User: The target is a DUF669 domain-containing protein from Macrococcus, possibly a single domain of it, and the binder is a nanobody.

Target sequence: MFKFDANNTGFETIEPGEYEVYMNNYTLKQSSTGKDMVVANYTIRPDVEQPAKNQEIRFDNFVVTEKALWRFNSYAKAIGTPDGHDFGDAKGWAQAMLGRAVRVKTSLNDKGYAQVDGFKQTKYPDFAIEPEIKKEVPQTNPFAQATGPIDISDDSMPF

Starting nanobody: QVQLVESGGGLVQAGGSLRLSCAASRSIFGILSMGWYRQAPGKQRELVADIFSDGSALYADSVKGRFTIARDNAKNTAYLQMNSLKPEDTAVYYCNARIGGRRLLILWGQGTQVTVSS

In silico complex, binder last:
């Protein structure tokens, strides 16, 4: 006799909690009302003892509006940005956040995916682990090694 | 494999200056920023300065006006000029490079000790 086990459906979620992460990429878009927007994805750091290592938290939106500026500022504070620093624009902000260790608080959205509720200073600032992307291509052409830079990263993250 | 090599640390009297260097072992496409973090005993590693590919720079409040970050793209090298050094600046200073692409790549140096005596 087979009993139904709701806990063994093959679906895996990132349980609500706090996680040590880094932004692994971003996309610049405009909202439907023409506001600048950053869409960020995060990797849960594998170099910290925590659940869900290497899983992603995806599609975190940062819309440039007065109402939403607190999210940009909260993240910037969490990475140690000096008060009054001018990132210039949403791209400058995203470039500054990209790849920096940060701690996030998460919940589940209505579809059961993790969403980011807040940003905190990392408890593990020794961020020495390489992201999984683009490590493999730095020396695919011996002549490029001899005469020019190596590309150790690939294209921008796809969307 | 690419490495970051730091130099320029040492012992200096308060009010003195040091210049740290960080060189990539070879040229790298897609460097978003190069910068410095520091860690004093018993404290978290903190951002000191970071310089983006367009030359704009970000500084911690504690070093603003005293430290200047610059980069030489031709040499794949970042420099941190540290002036008016204080005992509170004593730490291991780590170079960092952030490289964009399909995914972020982060490189760290081994660290160089800076000690500021009173």
């Amino acid at each position: 006799m087979f009993k139904f086990d709701a806990n063994n459906t093959g679906f895996e979620t990132i349980e609500p909690g706090e996680y040590e992460v880094y932004m692994n990429n971003y996309t610049l878009k405009q909202s439907s009302t023409g506001k600048d927007m950053v869409v960020a994805n995060y990797t849960i750091r594998p170099d910290v003892e925590q659940p869900a290592k290497n899983q992603e938290i995806r599609f975190d939106n940062f819309v440039v509006t007065e109402k939403a500026l607190w999210r940009f500022n909260s993240y910037a504070k969490a990475i140690g940005t000096p008060d009054g620093h001018d990132f210039g624009d949403a791209k400058g902000w995203a470039q500054a956040m990209l790849g920096r260790a940060v701690r996030v608080k998460t919940s589940l959205n209505d579809k059961g995916y993790a969403q980011v509720d807040g940003f905190k200073q990392t408890k593990y600032p020794d961020f020495a682990i390489e992201p999984e992307i683009k490590k493999e291509v730095p020396q695919t052409n011996p002549f490029a090694q001899a005469t020019g830079p190596i590309d150790i990263s690939d294209d921008s993250m796809p969307f | 494999q690419v490495q970051l090599v730091e130099s320029g640390g040492g012992l200096v009297q308060a009010g003195g200056s040091l210049r740290l260097s960080c060189a990539a072992s070879r040229s790298i496409f897609g460097i978003l920023s190069m910068g410095w973090y520091r860690q004093a005993p018993g404290k978290q590693r903190e951002l000191v300065a970071d310089i983006f590919s367009d030359g704009s720079a970000l500084y911690a409040d504690s070093v603003k006006g005293r430290f200047t970050i610059a980069r030489d793209n031709a040499k794949n090298t970042a420099y941190l000029q540290m002036n008016s050094l204080k005992p509170e600046d004593t730490a291991v200073y780590y170079c960092n490079a952030r490289i964009g692409g399909r995914r972020l790549l982060i490189l760290w140096g081994q660290g160089t000790q800076v000690t500021v005596s009173s």

Where do they meet?

Advisor: The nanobody covers a mostly loop-built surface around target P82, Q95 to R100 and P125 to I133, while its CDR1 and CDR3 also reach the target's acidic tail, around P149 to D155. Numbering is sequential along each chain, without an antibody scheme. Every structure and every effect on binding here is computed, with nothing measured.

User: With the starting nanobody as the baseline, does G101N make a worse binder?

Advisor: Yes, it is predicted to bind worse. G101 in CDR3 only grazes target S153 to S156. Asparagine adds bulk and restricts the backbone, but the mutant cannot be placed reliably, so the cause is unclear.

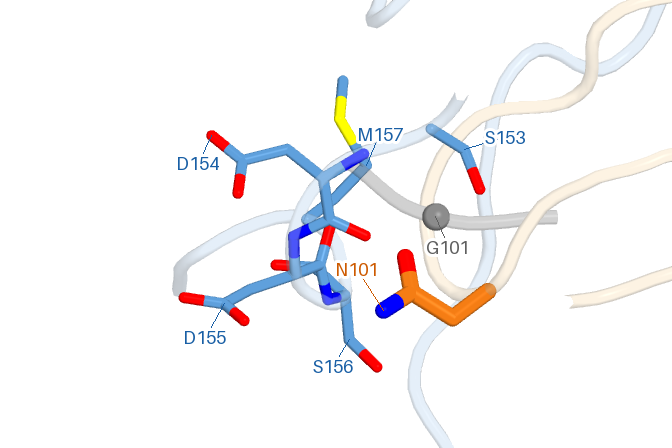
G101N overlaid on the baseline pose near target S153 to M157, with the old residue gray, the new one orange and the target blue. Dashes in these pictures mark polar contacts in a single prediction; the text follows the consensus of the predictions, so the two can differ.

User: Does F29S give the target a stronger partner?

Advisor: No, a weaker one is predicted. F29 in CDR1 rests against target P149 and D151 and forms a backbone hydrogen bond with I150. The mutant's pose is uncertain, but serine plausibly offers too little nonpolar surface to replace the ring.

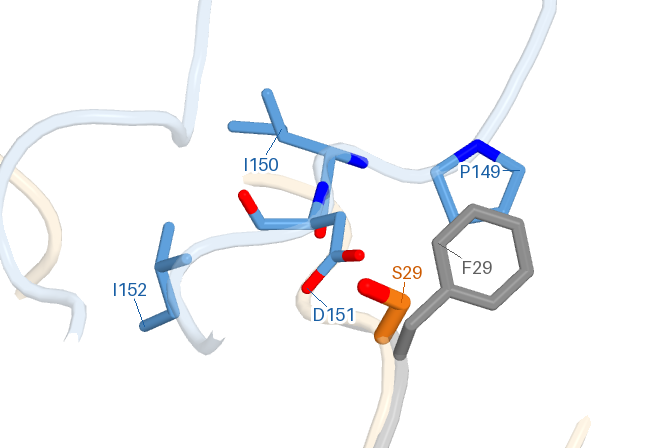
F29S overlaid on the baseline pose beside target P149 to I152.

User: Does the R103T mutant lose or gain affinity?

Advisor: It loses predicted affinity. R103 in CDR3 lies against target I133, and short, branched threonine may lack the reach. No dependable pose emerges to confirm that.

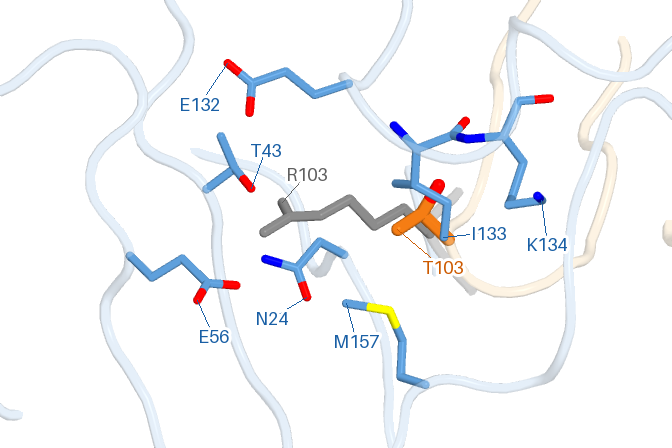
R103T overlaid on the baseline pose near target N24 and E132 to K134.

User: Is binding worse with F29D, R98Y and R103Y together?

Advisor: Yes, it is computed to be worse, with no trustworthy pose. Besides replacing the two side chains just discussed, this removes CDR3's R98, which hydrogen-bonds to the backbone of target Q95, A96 and L98. Tyrosine is unlikely to reproduce that network, though any of the mutations could be responsible.

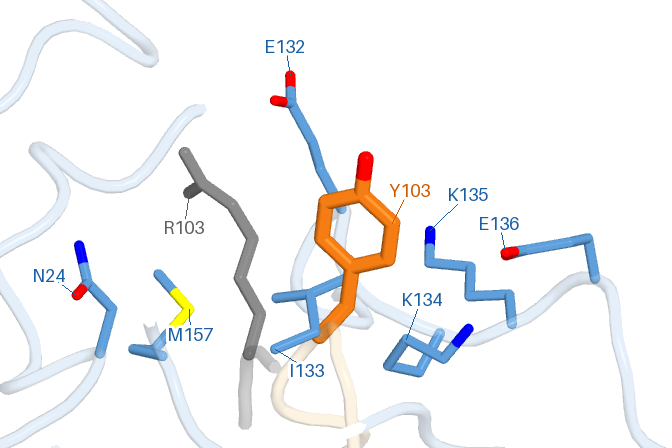
R103Y overlaid on the baseline pose near target N24 and E132 to E136.

User: Do F29L, L104I and L107V make a stronger partner?

Advisor: No, the prediction is a weaker one. In the baseline's CDR3, L104 sits against target L98 and G99, while L107 skims E130. All the swaps stay hydrophobic, so shape may matter, but the pose is unresolved and their effects cannot be separated.

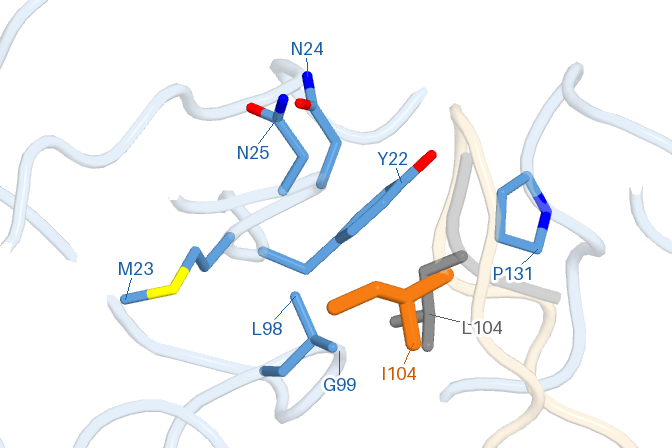
L104I overlaid on the baseline pose near target Y22, L98 and G99.

User: Is affinity lost or gained with L58F, Y59L and R102L?

Advisor: It is predicted to be lost. In CDR2, L58 nestles against target P82 and H85, and Y59 brushes P82. CDR3's R102 lies along target D154 and D155, where leucine gives up a complementary charge. Without a reliable pose, no single culprit stands out.

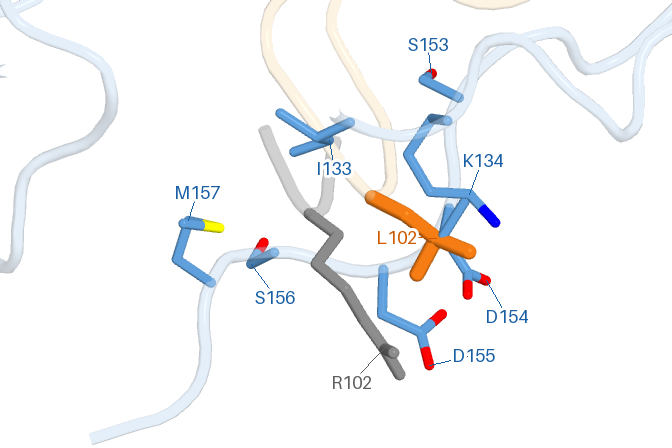
R102L overlaid on the baseline pose near target I133, D154 and D155.

User: Does L58N on its own bind worse?

Advisor: Yes, modelled binding is worse. Asparagine is close to leucine in size but polar, so it probably suits the rings of target P82 and H85 less well. Where this mutant sits is uncertain.

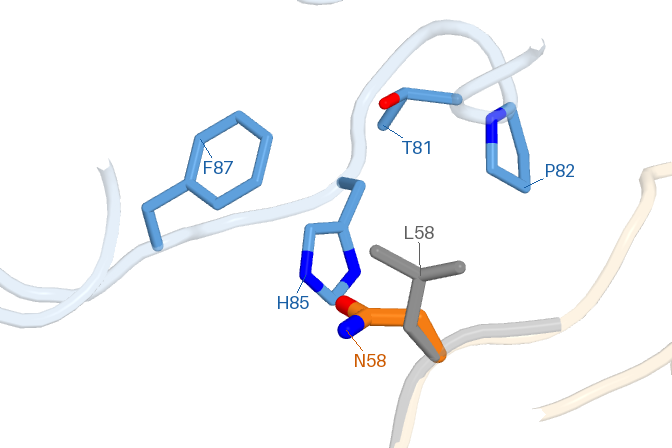
L58N overlaid on the baseline pose beside target P82 and H85.

User: Do S27I, R98Q and R102K give a stronger partner?

Advisor: No, a weaker one is expected, and its pose is doubtful. S27 in CDR1 meets target P149 and the backbone of I150. Lysine keeps R102's charge, while glutamine has less reach and fewer hydrogen-bond donors than R98. Losing that arginine's bonds is one possible explanation.

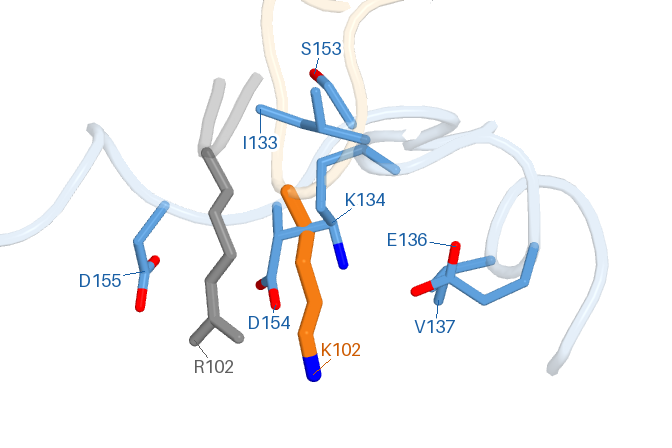
R102K overlaid on the baseline pose near target K134, D154 and D155.

User: Does L32I lose or gain affinity?

Advisor: It gains a great deal of predicted affinity and becomes the baseline. Either residue at this CDR1 position only grazes target Q95 and L98, so local contacts do not explain the gain. The pose shifts: binder L104 picks up target I129, binder S27 leaves P149, and binder I99 and L105 leave I152. Isoleucine's branching near the backbone may favor a seating that relies less on the tail.

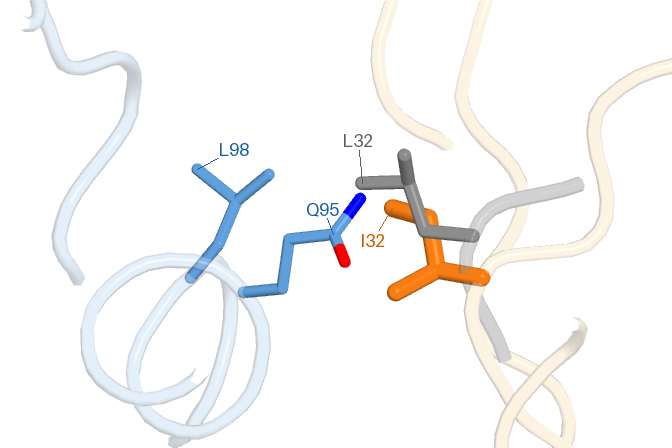
L32I beside target Q95 and L98.

User: Is L58S a worse binder than this new baseline?

Advisor: Yes, far worse in the prediction, with no credible pose. Small, polar serine probably leaves bare the surface of target P82 and H85 that leucine covers.

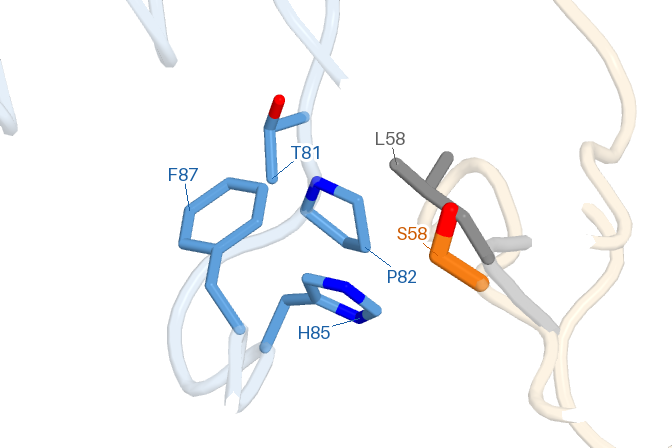
L58S overlaid on the baseline pose beside target P82 and H85.

User: Do I32L, A57T and L58M give a stronger partner?

Advisor: No, a predicted equivalent, so the baseline stays. Flexible, nonpolar M58 keeps target P82 and H85 and adds T81. Position 57 in CDR2 still skims target H85, and L32 grazes only L98. The pose moves, bringing binder K64 against P82. The other changes may offset the return to leucine at 32, but that is not isolated.

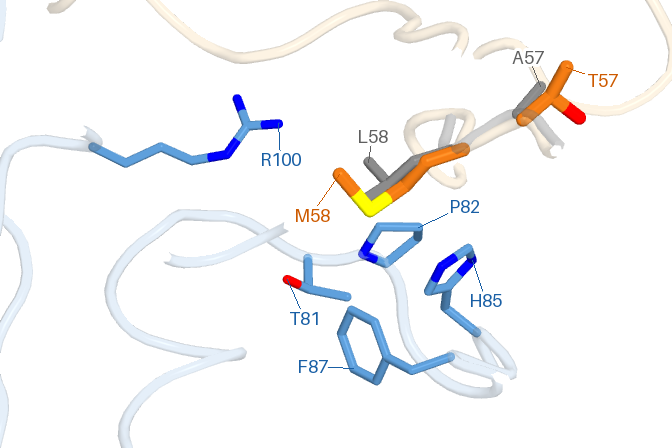
L58M and A57T near target T81, P82 and H85.

User: Does L107V alone lose or gain affinity?

Advisor: It loses heavily in the prediction. In the current baseline, L107 lies firmly against target E130. Valine makes no lasting target contact and the pose shifts, which suggests leucine's extra length is needed to reach the glutamate.

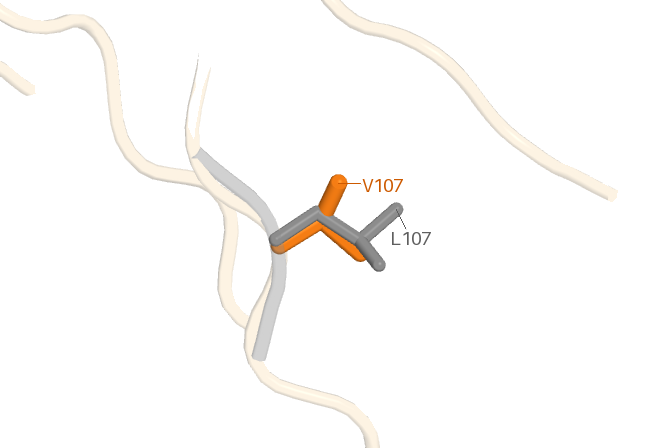
L107V with the old binder overlaid on the new pose, and no target residue close enough to draw.

User: Does L58T bind worse?

Advisor: Yes, it is predicted to bind much worse. The mutant cannot be positioned with confidence, but threonine is shorter and more polar than leucine, and likely covers target P82 and H85 poorly.

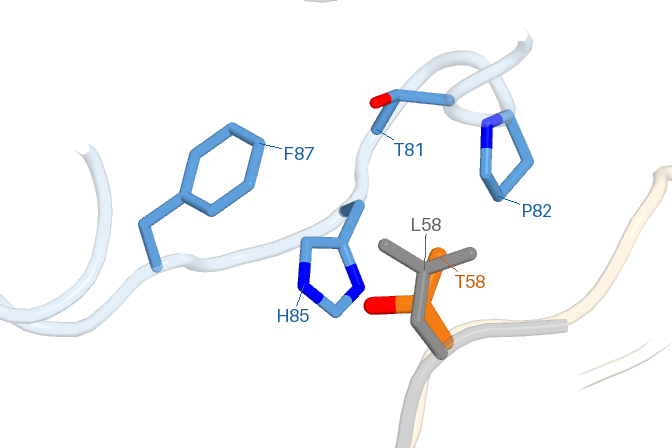
L58T overlaid on the baseline pose beside target P82 and H85.

User: Does I106V give the target a stronger partner?

Advisor: Yes, a stronger one is predicted, and it becomes the baseline. Both residues at this CDR3 position touch target G99, F127, A128 and I129 and share a backbone hydrogen bond with I129. The pose shifts, so the smaller valine may settle more comfortably, but the unchanged contacts offer no explanation.

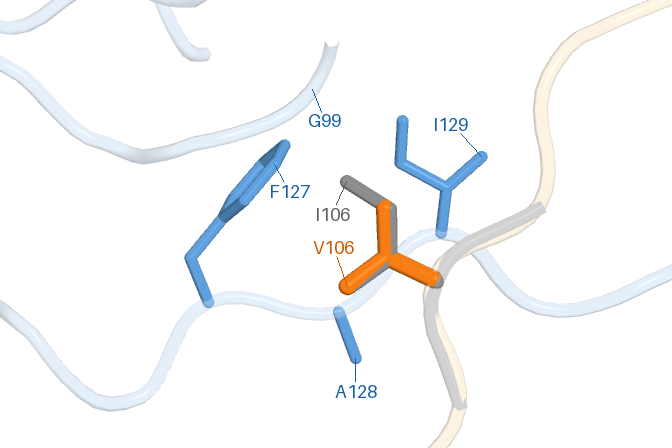
I106V near target G99 and F127 to I129, with the old binder overlaid on the new pose.

User: Is affinity lost or gained with Y59D, G101N and L105F?

Advisor: Predicted affinity falls sharply, and no reliable pose is found. In the baseline, Y59 brushes target P82, G101 skims S156 to P158, and CDR3's L105 rests on P131. Aspartate adds negative charge in the vicinity of target D83, which might be unfavorable, but this mutant cannot assign the blame.

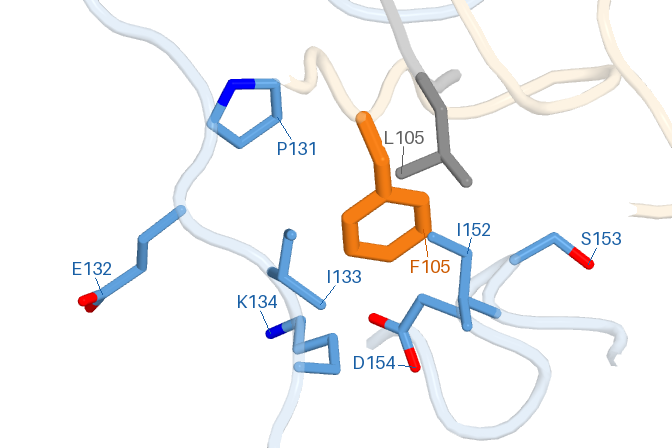
L105F near target P131 to K134 and I152.

User: Is binding worse with G100M, G101N and L105F?

Advisor: No, it is predicted to be better, and all three enter the baseline. In CDR3, binder G100 only brushes target M157, whereas M100 lies against target L98. F105 keeps target P131 and adds E130, I152 and M157, while N101 has no stable contact. Added nonpolar contact plausibly helps. Since G101N and L105F also appear in the previous mutant, the difference comes from adding G100M, omitting Y59D, or both.

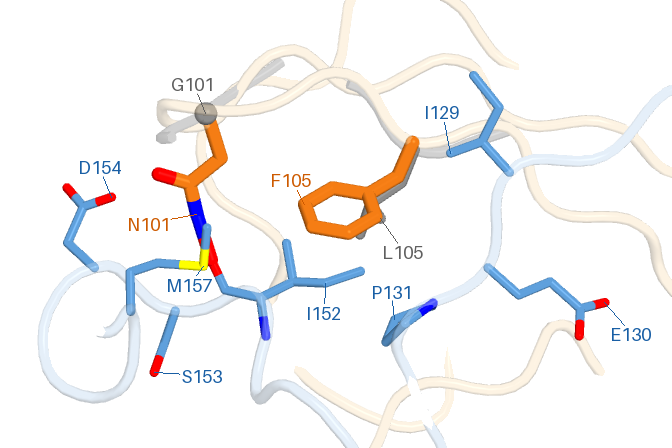
L105F and G101N near target E130, P131, I152 and M157.

User: Do R26T, Y59R and N101S make a stronger partner?

Advisor: Yes, the computed partner is stronger, and this becomes the baseline. Positions 26 in CDR1 and 101 in CDR3 have no persistent target contact before or after. R59 grazes target P82 as tyrosine does, and binder F105 loses target M157. The contacts do not account for the gain, and no one mutation can take the credit.

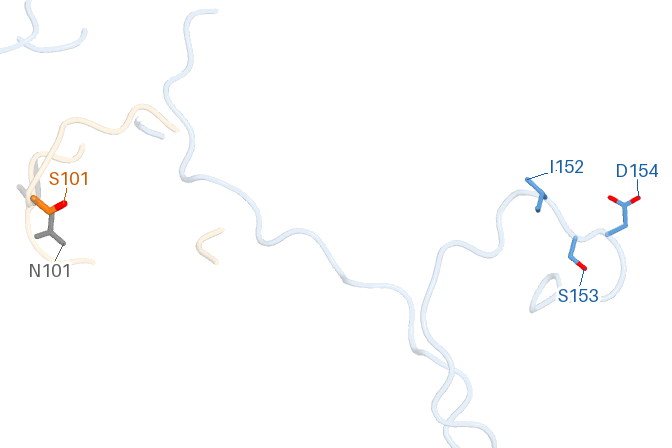
N101S near target I152 to D154.

User: Does L58R lose or gain affinity?

Advisor: It suffers a large predicted loss. Arginine abandons target P82 and H85, hydrogen-bonds to the backbone of I79 and leans on G80, bringing its positive charge close to target R100. Binder D61 also loses target P82, binder R98 its bond to A96, and binder V106 its contact with F127. The new hydrogen bond apparently cannot repay the lost packing and likely repulsion.

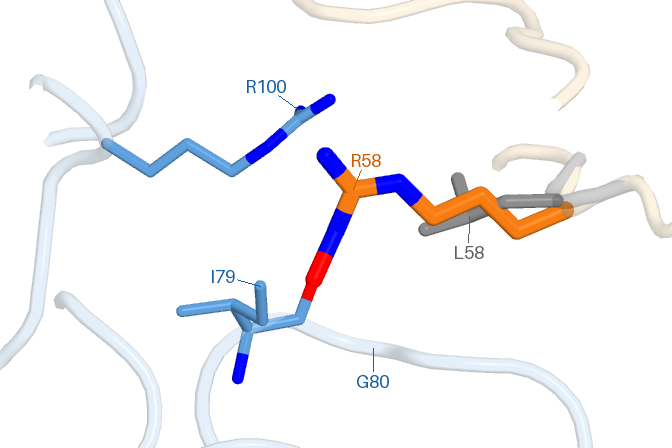
L58R near target I79, G80 and R100, with the old binder overlaid on the new pose.

User: Which design is best overall?

Advisor: The one carrying R26T, L32I, Y59R, G100M, G101S, L105F and I106V. It is predicted to bind far better than the start, with a confidently modelled interface.

Final nanobody: QVQLVESGGGLVQAGGSLRLSCAASTSIFGIISMGWYRQAPGKQRELVADIFSDGSALRADSVKGRFTIARDNAKNTAYLQMNSLKPEDTAVYYCNARIMSRRLFVLWGQGTQVTVSS

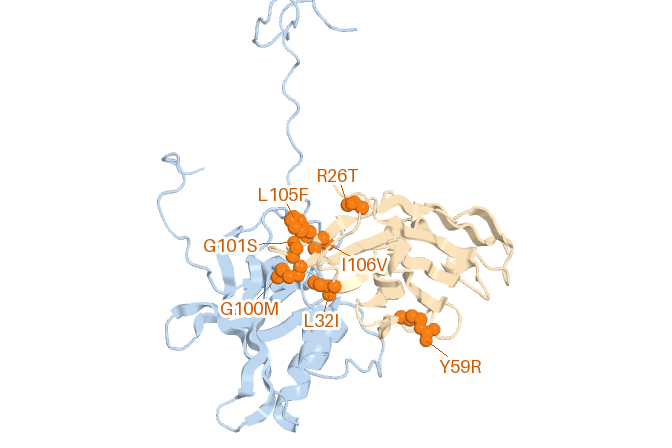
The final complex, with the target pale blue, the binder pale orange and side chains that differ from the start as orange spheres.

User: What does this target want from a binder?

Advisor: The predictions favor a hydrophobic CDR3 spread over target L98, G99 and F127 to P131, with little reliance on the tail. That means leucine at binder 104 and 107, and compact valine at 106, whose backbone bonds to target I129. Methionine at 100 and phenylalanine at 105 fit too, though they arrive together. Isoleucine is favored at binder 32, beside target Q95 and L98, and position 58 needs a nonpolar side chain, leucine or perhaps methionine, against target P82 and H85.

Polar anchors surround this packing. Binder R98 bonds to the backbone of target Q95, A96 and L98, although it is never mutated alone. Binder Y37 and D50 hold target R100, binder R45 pairs with target D126, and binder W108 bonds to and rests against target F127. These last anchors are never varied, so their importance is inferred from the structure.

The predictions argue against polar or positively charged residues at binder 58 and against shortening L107, and they give reason for caution about replacing R98 or putting aspartate at 59.